# Varying a minibinder against FliS

The target is the flagellar secretion chaperone FliS.

Target sequence: MQYNTAHAAYSQNAVGGIESPTKLIEMLYEGVLRFIFRARKAMQDNDVEKKVYFINRTNAIFIELLNSLDYNQGSVAHYLSGLYTRQIQLLSMANINNDEQSLNEVVSVTKQLLEAWKETTGAGQADVAG

Starting binder sequence: MEELKKELIELLEAIKKAVAEGDNKKAGELTNEAKEKAKDNKIFNKRAFRVHNILLLYAVRGVFEPDDVDELVDEFIKILKQ

Structure prediction before any mutation:
Amino acid sequence: MQYNTAHAAYSQNAVGGIESPTKLIEMLYEGVLRFIFRARKAMQDNDVEKKVYFINRTNAIFIELLNSLDYNQGSVAHYLSGLYTRQIQLLSMANINNDEQSLNEVVSVTKQLLEAWKETTGAGQADVAG
Amino acid sequence: MEELKKELIELLEAIKKAVAEGDNKKAGELTNEAKEKAKDNKIFNKRAFRVHNILLLYAVRGVFEPDDVDELVDEFIKILKQ
């Protein structure tokens, strides 16, 4: 259950204060998965320009996730900072070495974050879902 | 319902046009209007919020691009035309 506390690292006004950060962070995790899928396809097609493009797009998402962290919420923000930084390092290795295994690791971590995020933040929908 | 769907499609097409023209203030105003019109339909409300959120992430945070906004807009239009 190592990722089920990620919600605590993002306060209600972390992403502009206009919208709940719950859905914005969820969309960022979904974006990582979508861009990695395209980067992997580009690697398999030997399309270096598309590979670099989608890896850079994925990096931009992790940088946004980093910039959105609220360090006033204790140690979970510091844990996520290290975790996101590791993902950026894995994306660099995938880019340099055409290494699908590094991409697989980013996908696995991101899927676990997204799943835990949905489970933790779904509590706000409990009286509707039942 | 058919009137609501038609109004939402018109708003969504206008959002795409505003984004294509770089008028992100107009696009934001249009997404807020779509959210209000969709507030009482659970499926449409969820989709309107996703369009608003992708626009915010594109226009304010610079994380996404206009094509990413268009993709979510087109998904919502597809649902409305079902």

Structures and outcomes alike are computed rather than measured, with each effect drawn from comparing predicted interfaces.

## 1. Phe64Asn/Leu72Lys

Do these swaps change the binder's hold on FliS? Yes, its predicted hold weakens.

In the starting design, the binder's loop residue Phe64 nestles against target Leu28, Gly31, Phe35 and Ile61, while its Leu72, in helix 4, only grazes target Met27. The variant cannot be placed reliably on FliS. Small, polar asparagine probably covers that hydrophobic patch poorly, though the lysine may contribute.

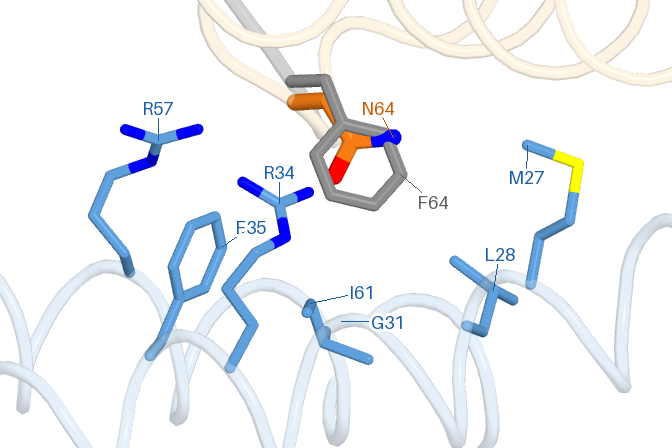
Phe64Asn overlaid on the earlier pose near target Leu28, Phe35 and Ile61, with the old side chain gray, the new one orange and target residues blue. In every panel, a dashed line is a polar contact in that particular model; a bond that most other predictions lack is treated as absent in the text.

## 2. Phe49His/Asp67Glu

Keep or toss this pair? Keep; predicted binding improves, making this the best design so far.

In binder helix 3, Phe49 rests against target Glu19, whereas His49 hydrogen-bonds to it. A polar ring plausibly suits that acid better. Binder position 67 makes no lasting contact before or after, but neither swap is tested alone. The gain comes even though binder Glu65 loses its bonds to target Tyr53 and Arg57, and binder Glu71 its salt bridge to target Arg34.

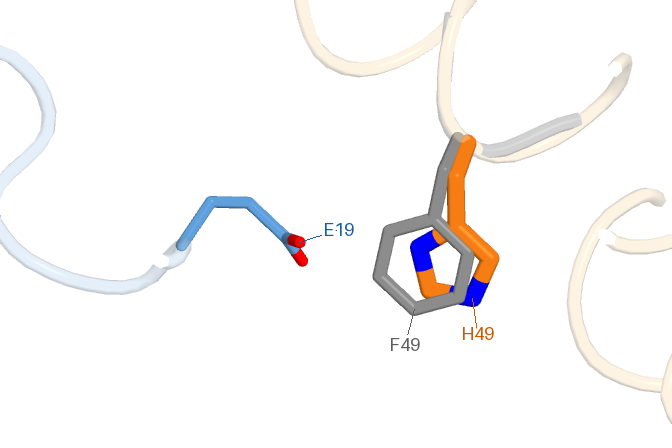
Phe49His beside target Glu19.

## 3. Ile54Leu/Phe64Tyr

This variant and the best design so far bind about equally: true or false? False; the variant is predicted to bind worse.

Leucine at binder position 54 preserves the contact with target Met27. Binder Tyr64 hydrogen-bonds to that methionine's backbone and still meets target Phe35 and Ile61, but loses Leu28 and Gly31. The added hydroxyl may cost more in hydrophobic packing than its bond repays.

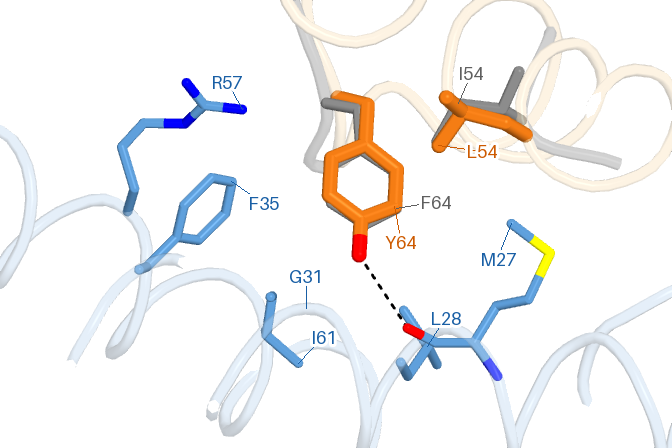
Ile54Leu/Phe64Tyr among target Met27, Leu28, Gly31, Phe35 and Ile61.

## 4. Arg50Glu/Glu67Gln

Does the binder hold on any differently with these swaps? Yes, its modelled hold is far weaker.

Arg50, in binder helix 3, forms a salt bridge with target Glu30. Glutamate would put two negative charges face to face, which may explain why no dependable pose emerges. The second swap removes a charge from binder helix 4, at a position with no regular partner.

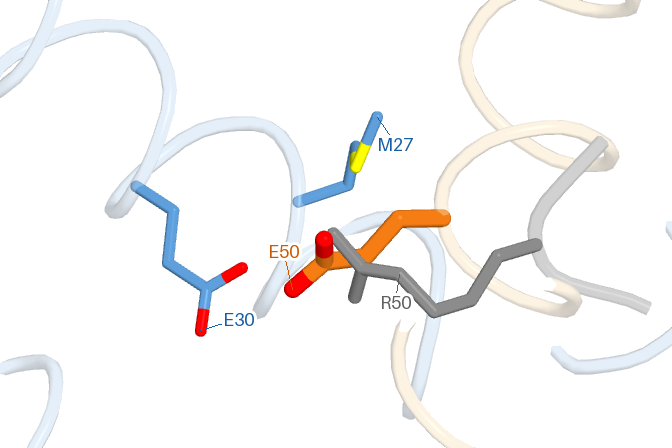
Arg50Glu near target Met27 and Glu30.

## 5. Asn53Leu/Glu67Met

Is this pair one to keep or toss? Toss; predicted binding falls sharply.

Binder Asn53, in helix 3, lies against target Leu24 and Met27. Leucine might seem a natural match for these oily neighbours, yet the variant's placement becomes uncertain. Asparagine's compact shape or polar amide may matter, or methionine at binder position 67 may do harm; the contacts do not settle it.

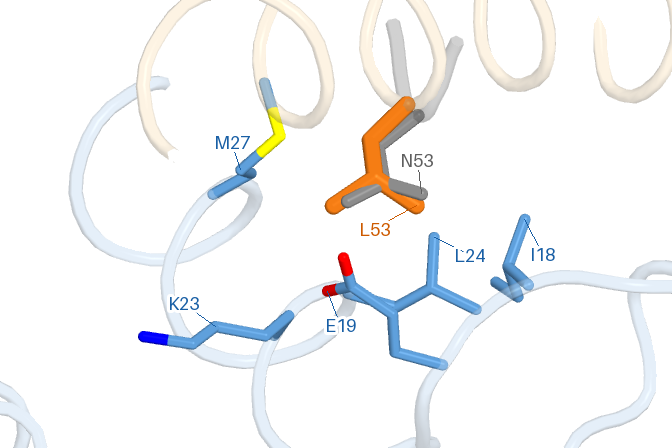
Asn53Leu with target Glu19, Leu24 and Met27.

## 6. Arg50Asp/Glu71Asp

True or false: these swaps leave binding about the same? False; it is predicted to be far worse.

In the best design so far, binder Arg50 pairs with target Glu30, and binder Glu71 with target Arg38. The first swap reverses a charge and the second shortens an acid's reach, leaving no convincing pose. Both acids tried at position 50 accompany large losses, consistent with repulsion from target Glu30.

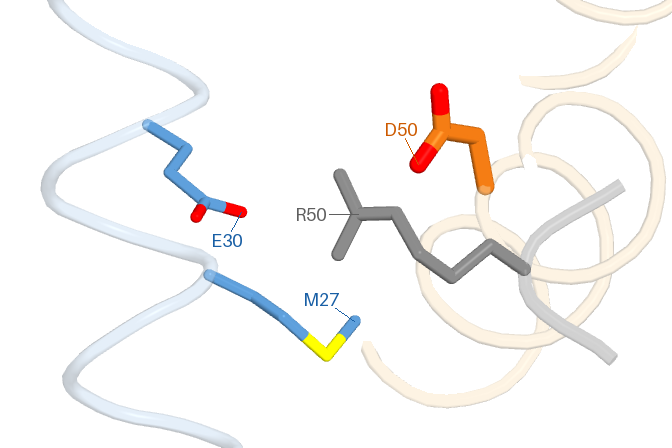
Arg50Asp beside target Met27 and Glu30.

## 7. Leu57Glu/Glu71Asp

Is the grip on FliS any different here? Yes, it is expected to be much weaker.

Leu57, in binder helix 3, sits against target Leu24 and Leu28. Burying glutamate between leucines would strip water from a charge without offering it a partner. That is a likely cost, although the new geometry is unresolved and shortening binder Glu71 could also disrupt its bridge to target Arg38.

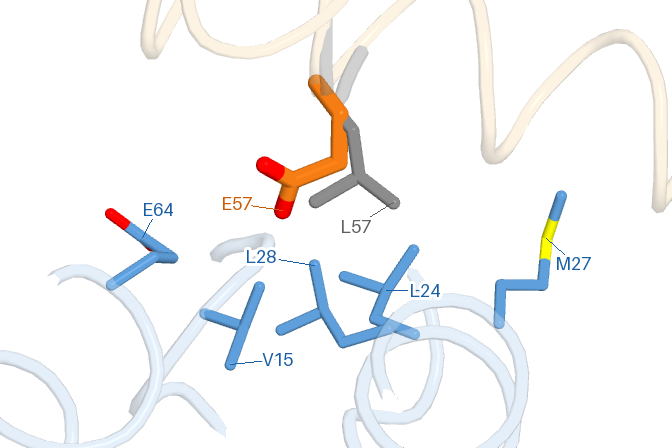
Leu57Glu overlaid on the earlier pose near target Leu24, Met27 and Leu28.

## 8. Asn53Asp/Leu72Phe

Should these swaps stay or go? Go; computed binding is far worse.

Aspartate keeps roughly the shape of binder Asn53 but brings a charge beside target Leu24 and Met27, a plausible mismatch. Phenylalanine adds bulk where binder Leu72 merely brushes target Met27. Without a trustworthy pose or a separate test, the two effects cannot be untangled.

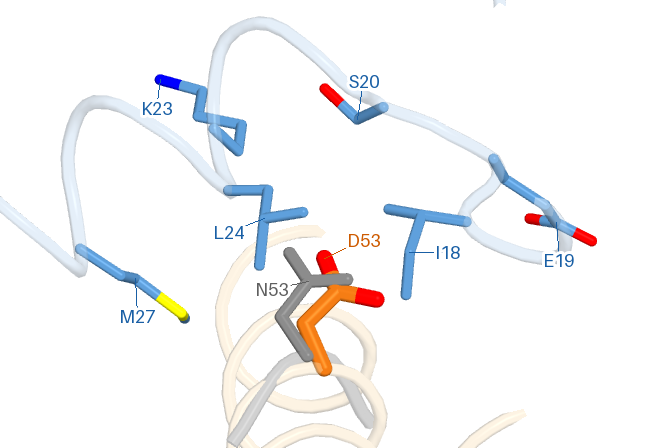
Asn53Asp among target Glu19, Lys23, Leu24 and Met27.

## 9. Lys35Arg/Glu65Ile

This variant roughly matches the best design so far: true or false? False; its predicted binding is much poorer.

Lys35, in binder helix 2, forms a salt bridge with target Glu19, and the binder's loop residue Glu65 leans on target Arg57. The new contacts are uncertain. The first swap preserves charge, whereas isoleucine removes an acid from beside a positive residue, making it the likelier source of trouble.

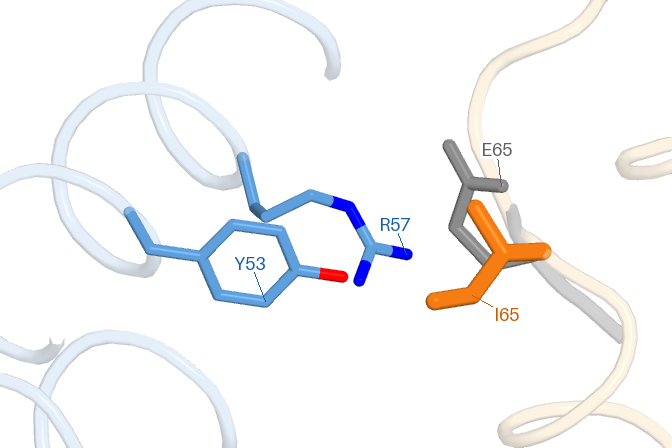
Glu65Ile superimposed on the earlier pose beside target Tyr53 and Arg57.

## 10. His52Phe/Glu67Phe

Do two new phenylalanines alter the binder's hold? Yes, it is predicted to slip badly.

His52, in binder helix 3, both touches and hydrogen-bonds to target Glu19. Phenylalanine retains a ring but cannot make that bond, and at binder position 67 it replaces an acid with a large hydrophobic group. Either loss of polarity could explain why the variant finds no clear seat.

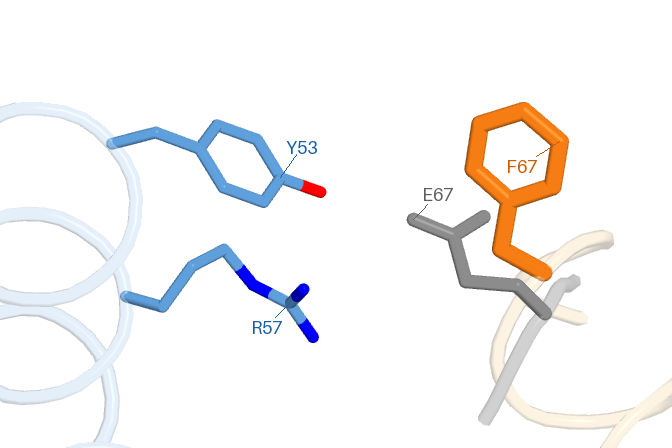
Glu67Phe laid onto the earlier pose near target Tyr53 and Arg57.

## 11. Ile54Met/Glu65Lys

Keep or toss, as far as binding goes? Toss; the prediction is far worse.

Methionine keeps binder position 54 hydrophobic, where isoleucine meets target Met27. Lysine, however, reverses the charge of binder Glu65 right beside target Arg57. Repulsion there is a reasonable inference, though the modelled complex is too uncertain to show it.

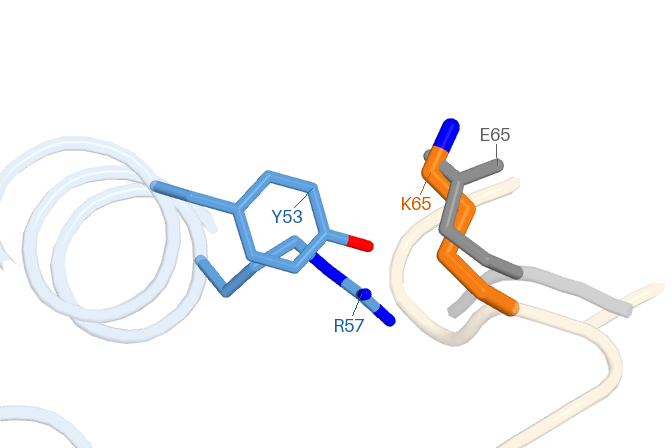
Glu65Lys with target Tyr53 and Arg57.

## 12. Asn53Gln/Glu65Trp

Is it true that this pair makes little difference? No; predicted binding drops steeply.

Glutamine lengthens binder Asn53 where it meets target Leu24 and Met27, while tryptophan replaces the binder acid next to target Arg57 with a bulky ring. No reliable arrangement results. Crowding or lost charge attraction could be responsible, and position 53 may need asparagine's particular combination of size and polarity.

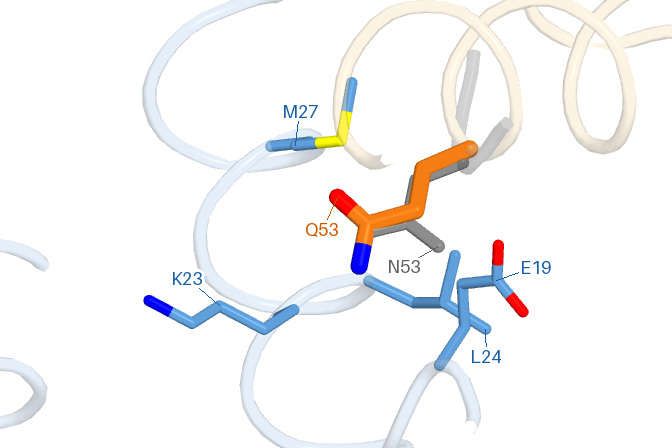
Asn53Gln near target Glu19, Leu24 and Met27.

## 13. His52Lys/Asp68Trp

Does this variant hold FliS any differently? Yes, far more weakly in the prediction.

Asp68, in binder helix 4, touches target Phe35 and forms a salt bridge with target Arg57, which tryptophan cannot do. Lysine could in principle pair with target Glu19, but lacks the ring that binder His52 lays against it. The variant's position is unclear, and either swap may be costly.

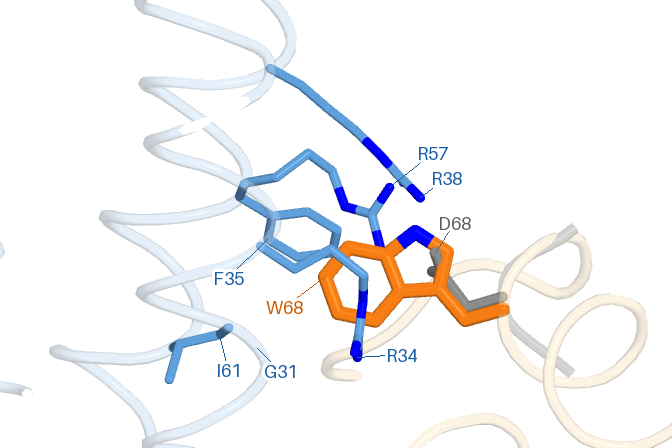
Asp68Trp overlaid on the earlier pose among target Phe35, Arg38 and Arg57.

## 14. Leu56Met/Glu67Asp

Are these swaps worth keeping? No; modelled binding worsens.

Leu56, in binder helix 3, contacts target Gly16 and Leu24, whereas the more flexible methionine settles against neither. Binder position 67 returns to aspartate and remains without a consistent partner. The lost packing may explain the decline, which occurs even though binder Glu71 regains its salt bridge with target Arg34.

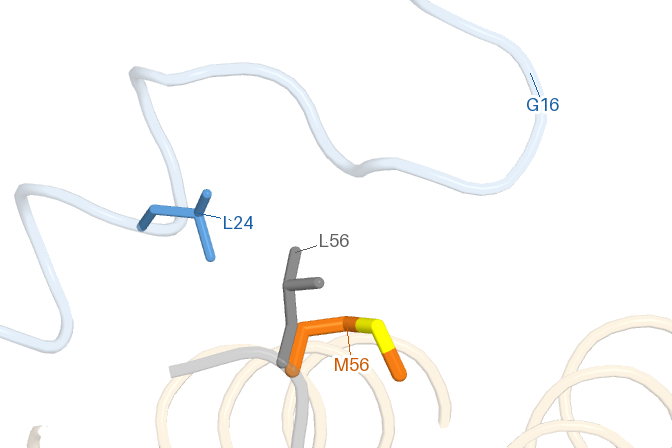
Leu56Met beside target Gly16 and Leu24.

## 15. His52Phe/Arg61Thr

True or false: this variant binds about as well as the best design so far? False; it is expected to bind far worse.

Arg61, in binder helix 3, lies against target Val15 and Glu64, hydrogen-bonding to the former's backbone and forming a salt bridge with the latter. Short, neutral threonine is unlikely to span that gap, and binder Phe52 cannot hydrogen-bond to target Glu19. Together, these losses may explain the lack of a settled pose.

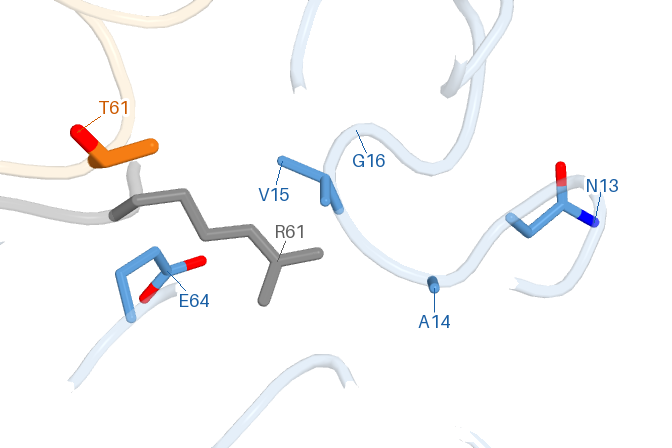
Arg61Thr superimposed on the earlier pose near target Val15 and Glu64.

## 16. Leu56Tyr/Arg61Asn

Does the hold change with this pair? Yes, it is predicted to loosen.

Binder Tyr56 keeps target Leu24, loses Gly16 and hydrogen-bonds to the backbone of target Val15. Binder Asn61 gives up Val15 and trades the salt bridge with target Glu64 for a hydrogen bond. The backbone of binder Val63 also gains a bond to target Arg57. These new bonds apparently fail to replace the lost charge pairing and packing.

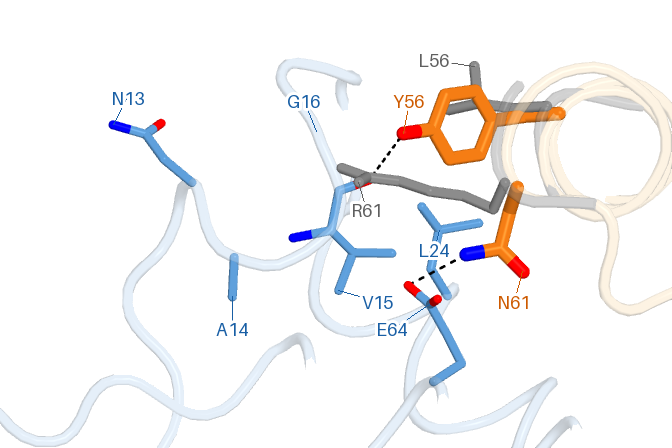
Leu56Tyr/Arg61Asn with target Val15, Gly16, Leu24 and Glu64.

## 17. Leu57Phe/Glu71Trp

Keep or toss these aromatic swaps? Toss; computed binding is much worse.

Phenylalanine is hydrophobic like binder Leu57, but may be too broad for its place against target Leu24 and Leu28. Tryptophan removes the charge that binder Glu71 offers target Arg38. With no well-defined complex to inspect, neither explanation can be singled out.

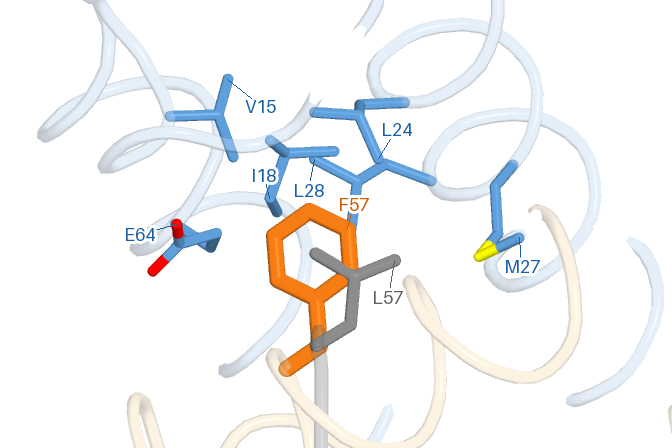
Leu57Phe among target Leu24, Met27 and Leu28.

## 18. Ile54Met/Leu56Ile

Binding stays about level with these swaps: true or false? False; it is predicted to be far better, and this becomes the best design so far.

Binder Met54 keeps the contact with target Met27, while binder Ile56 retains target Leu24 and exchanges Gly16 for Glu19. The reshaped hydrophobic side chains may fit more snugly, though such modest contact changes hardly explain so large a gain. Ile54Met also appears in variant 11, which points toward Glu65Lys as the liability there.

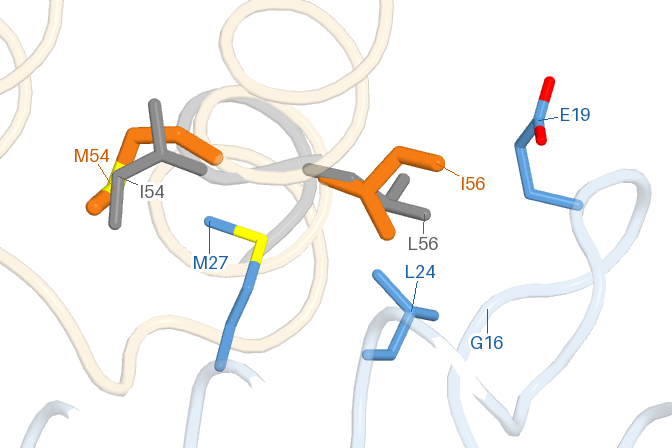
Ile54Met/Leu56Ile near target Gly16, Glu19, Leu24 and Met27.

## 19. Lys46Arg/Leu72Glu

Does the binder grip any differently with this pair? Yes, its predicted hold improves, and both swaps are kept.

Lys46, in binder helix 3, has no persistent target contact, and its replacement sits near the like-charged target Lys23. Binder Glu72 only skims target Met27, as leucine does. Elsewhere, binder Arg61 loses its packing against target Glu64 but keeps the salt bridge. These contacts do not explain the improvement.

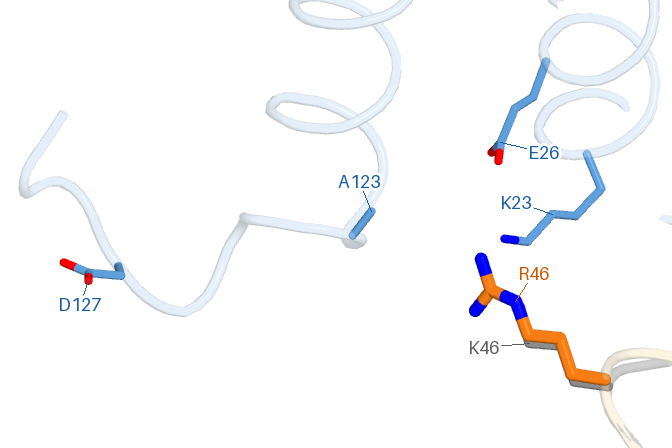
Lys46Arg with target Lys23, Glu26 and Asp127.

## What does FliS want from a binder?

The best design overall is variant 19, which carries Lys46Arg/Phe49His/Ile54Met/Leu56Ile/Asp67Glu/Leu72Glu. It is predicted to bind far better than the start, with a confidently modelled interface.

Final binder sequence: MEELKKELIELLEAIKKAVAEGDNKKAGELTNEAKEKAKDNKIFNRRAHRVHNMLILYAVRGVFEPEDVDEEVDEFIKILKQ

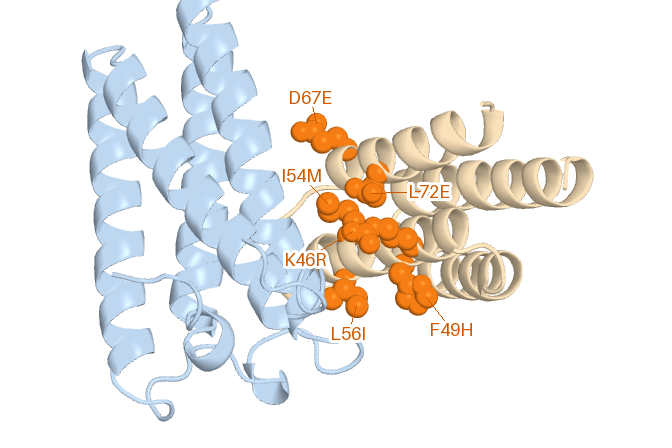
The whole final complex, with the target pale blue, the binder pale orange and side chains that differ from the start as orange spheres.

The predictions favor a closely fitted hydrophobic centre. Binder Met54 meets target Met27, binder Leu57 meets target Leu24 and Leu28, and the binder's Val63 and Phe64 together cover target Leu28, Gly31, Phe35 and Ile61. Alongside, they favor a compact, neutral asparagine at binder position 53, which joins His52 and Ile56 against target Glu19.

Around that centre, they favor complementary charges. Binder Arg50 and Arg61 pair with target Glu30 and Glu64, respectively. The binder's Glu65, Glu67 and Asp68 gather at target Arg57, with Glu67 now also bonding to target Tyr53, while binder Glu71 pairs with target Arg38.

Because the swaps come in pairs, lessons about single positions remain inferences. Still, the predictions argue against acids at binder positions 50 and 57, polar groups at 64, extra bulk at 57, replacing His52 or Asn53, shortening Arg61, and removing the acids that face the target's arginines.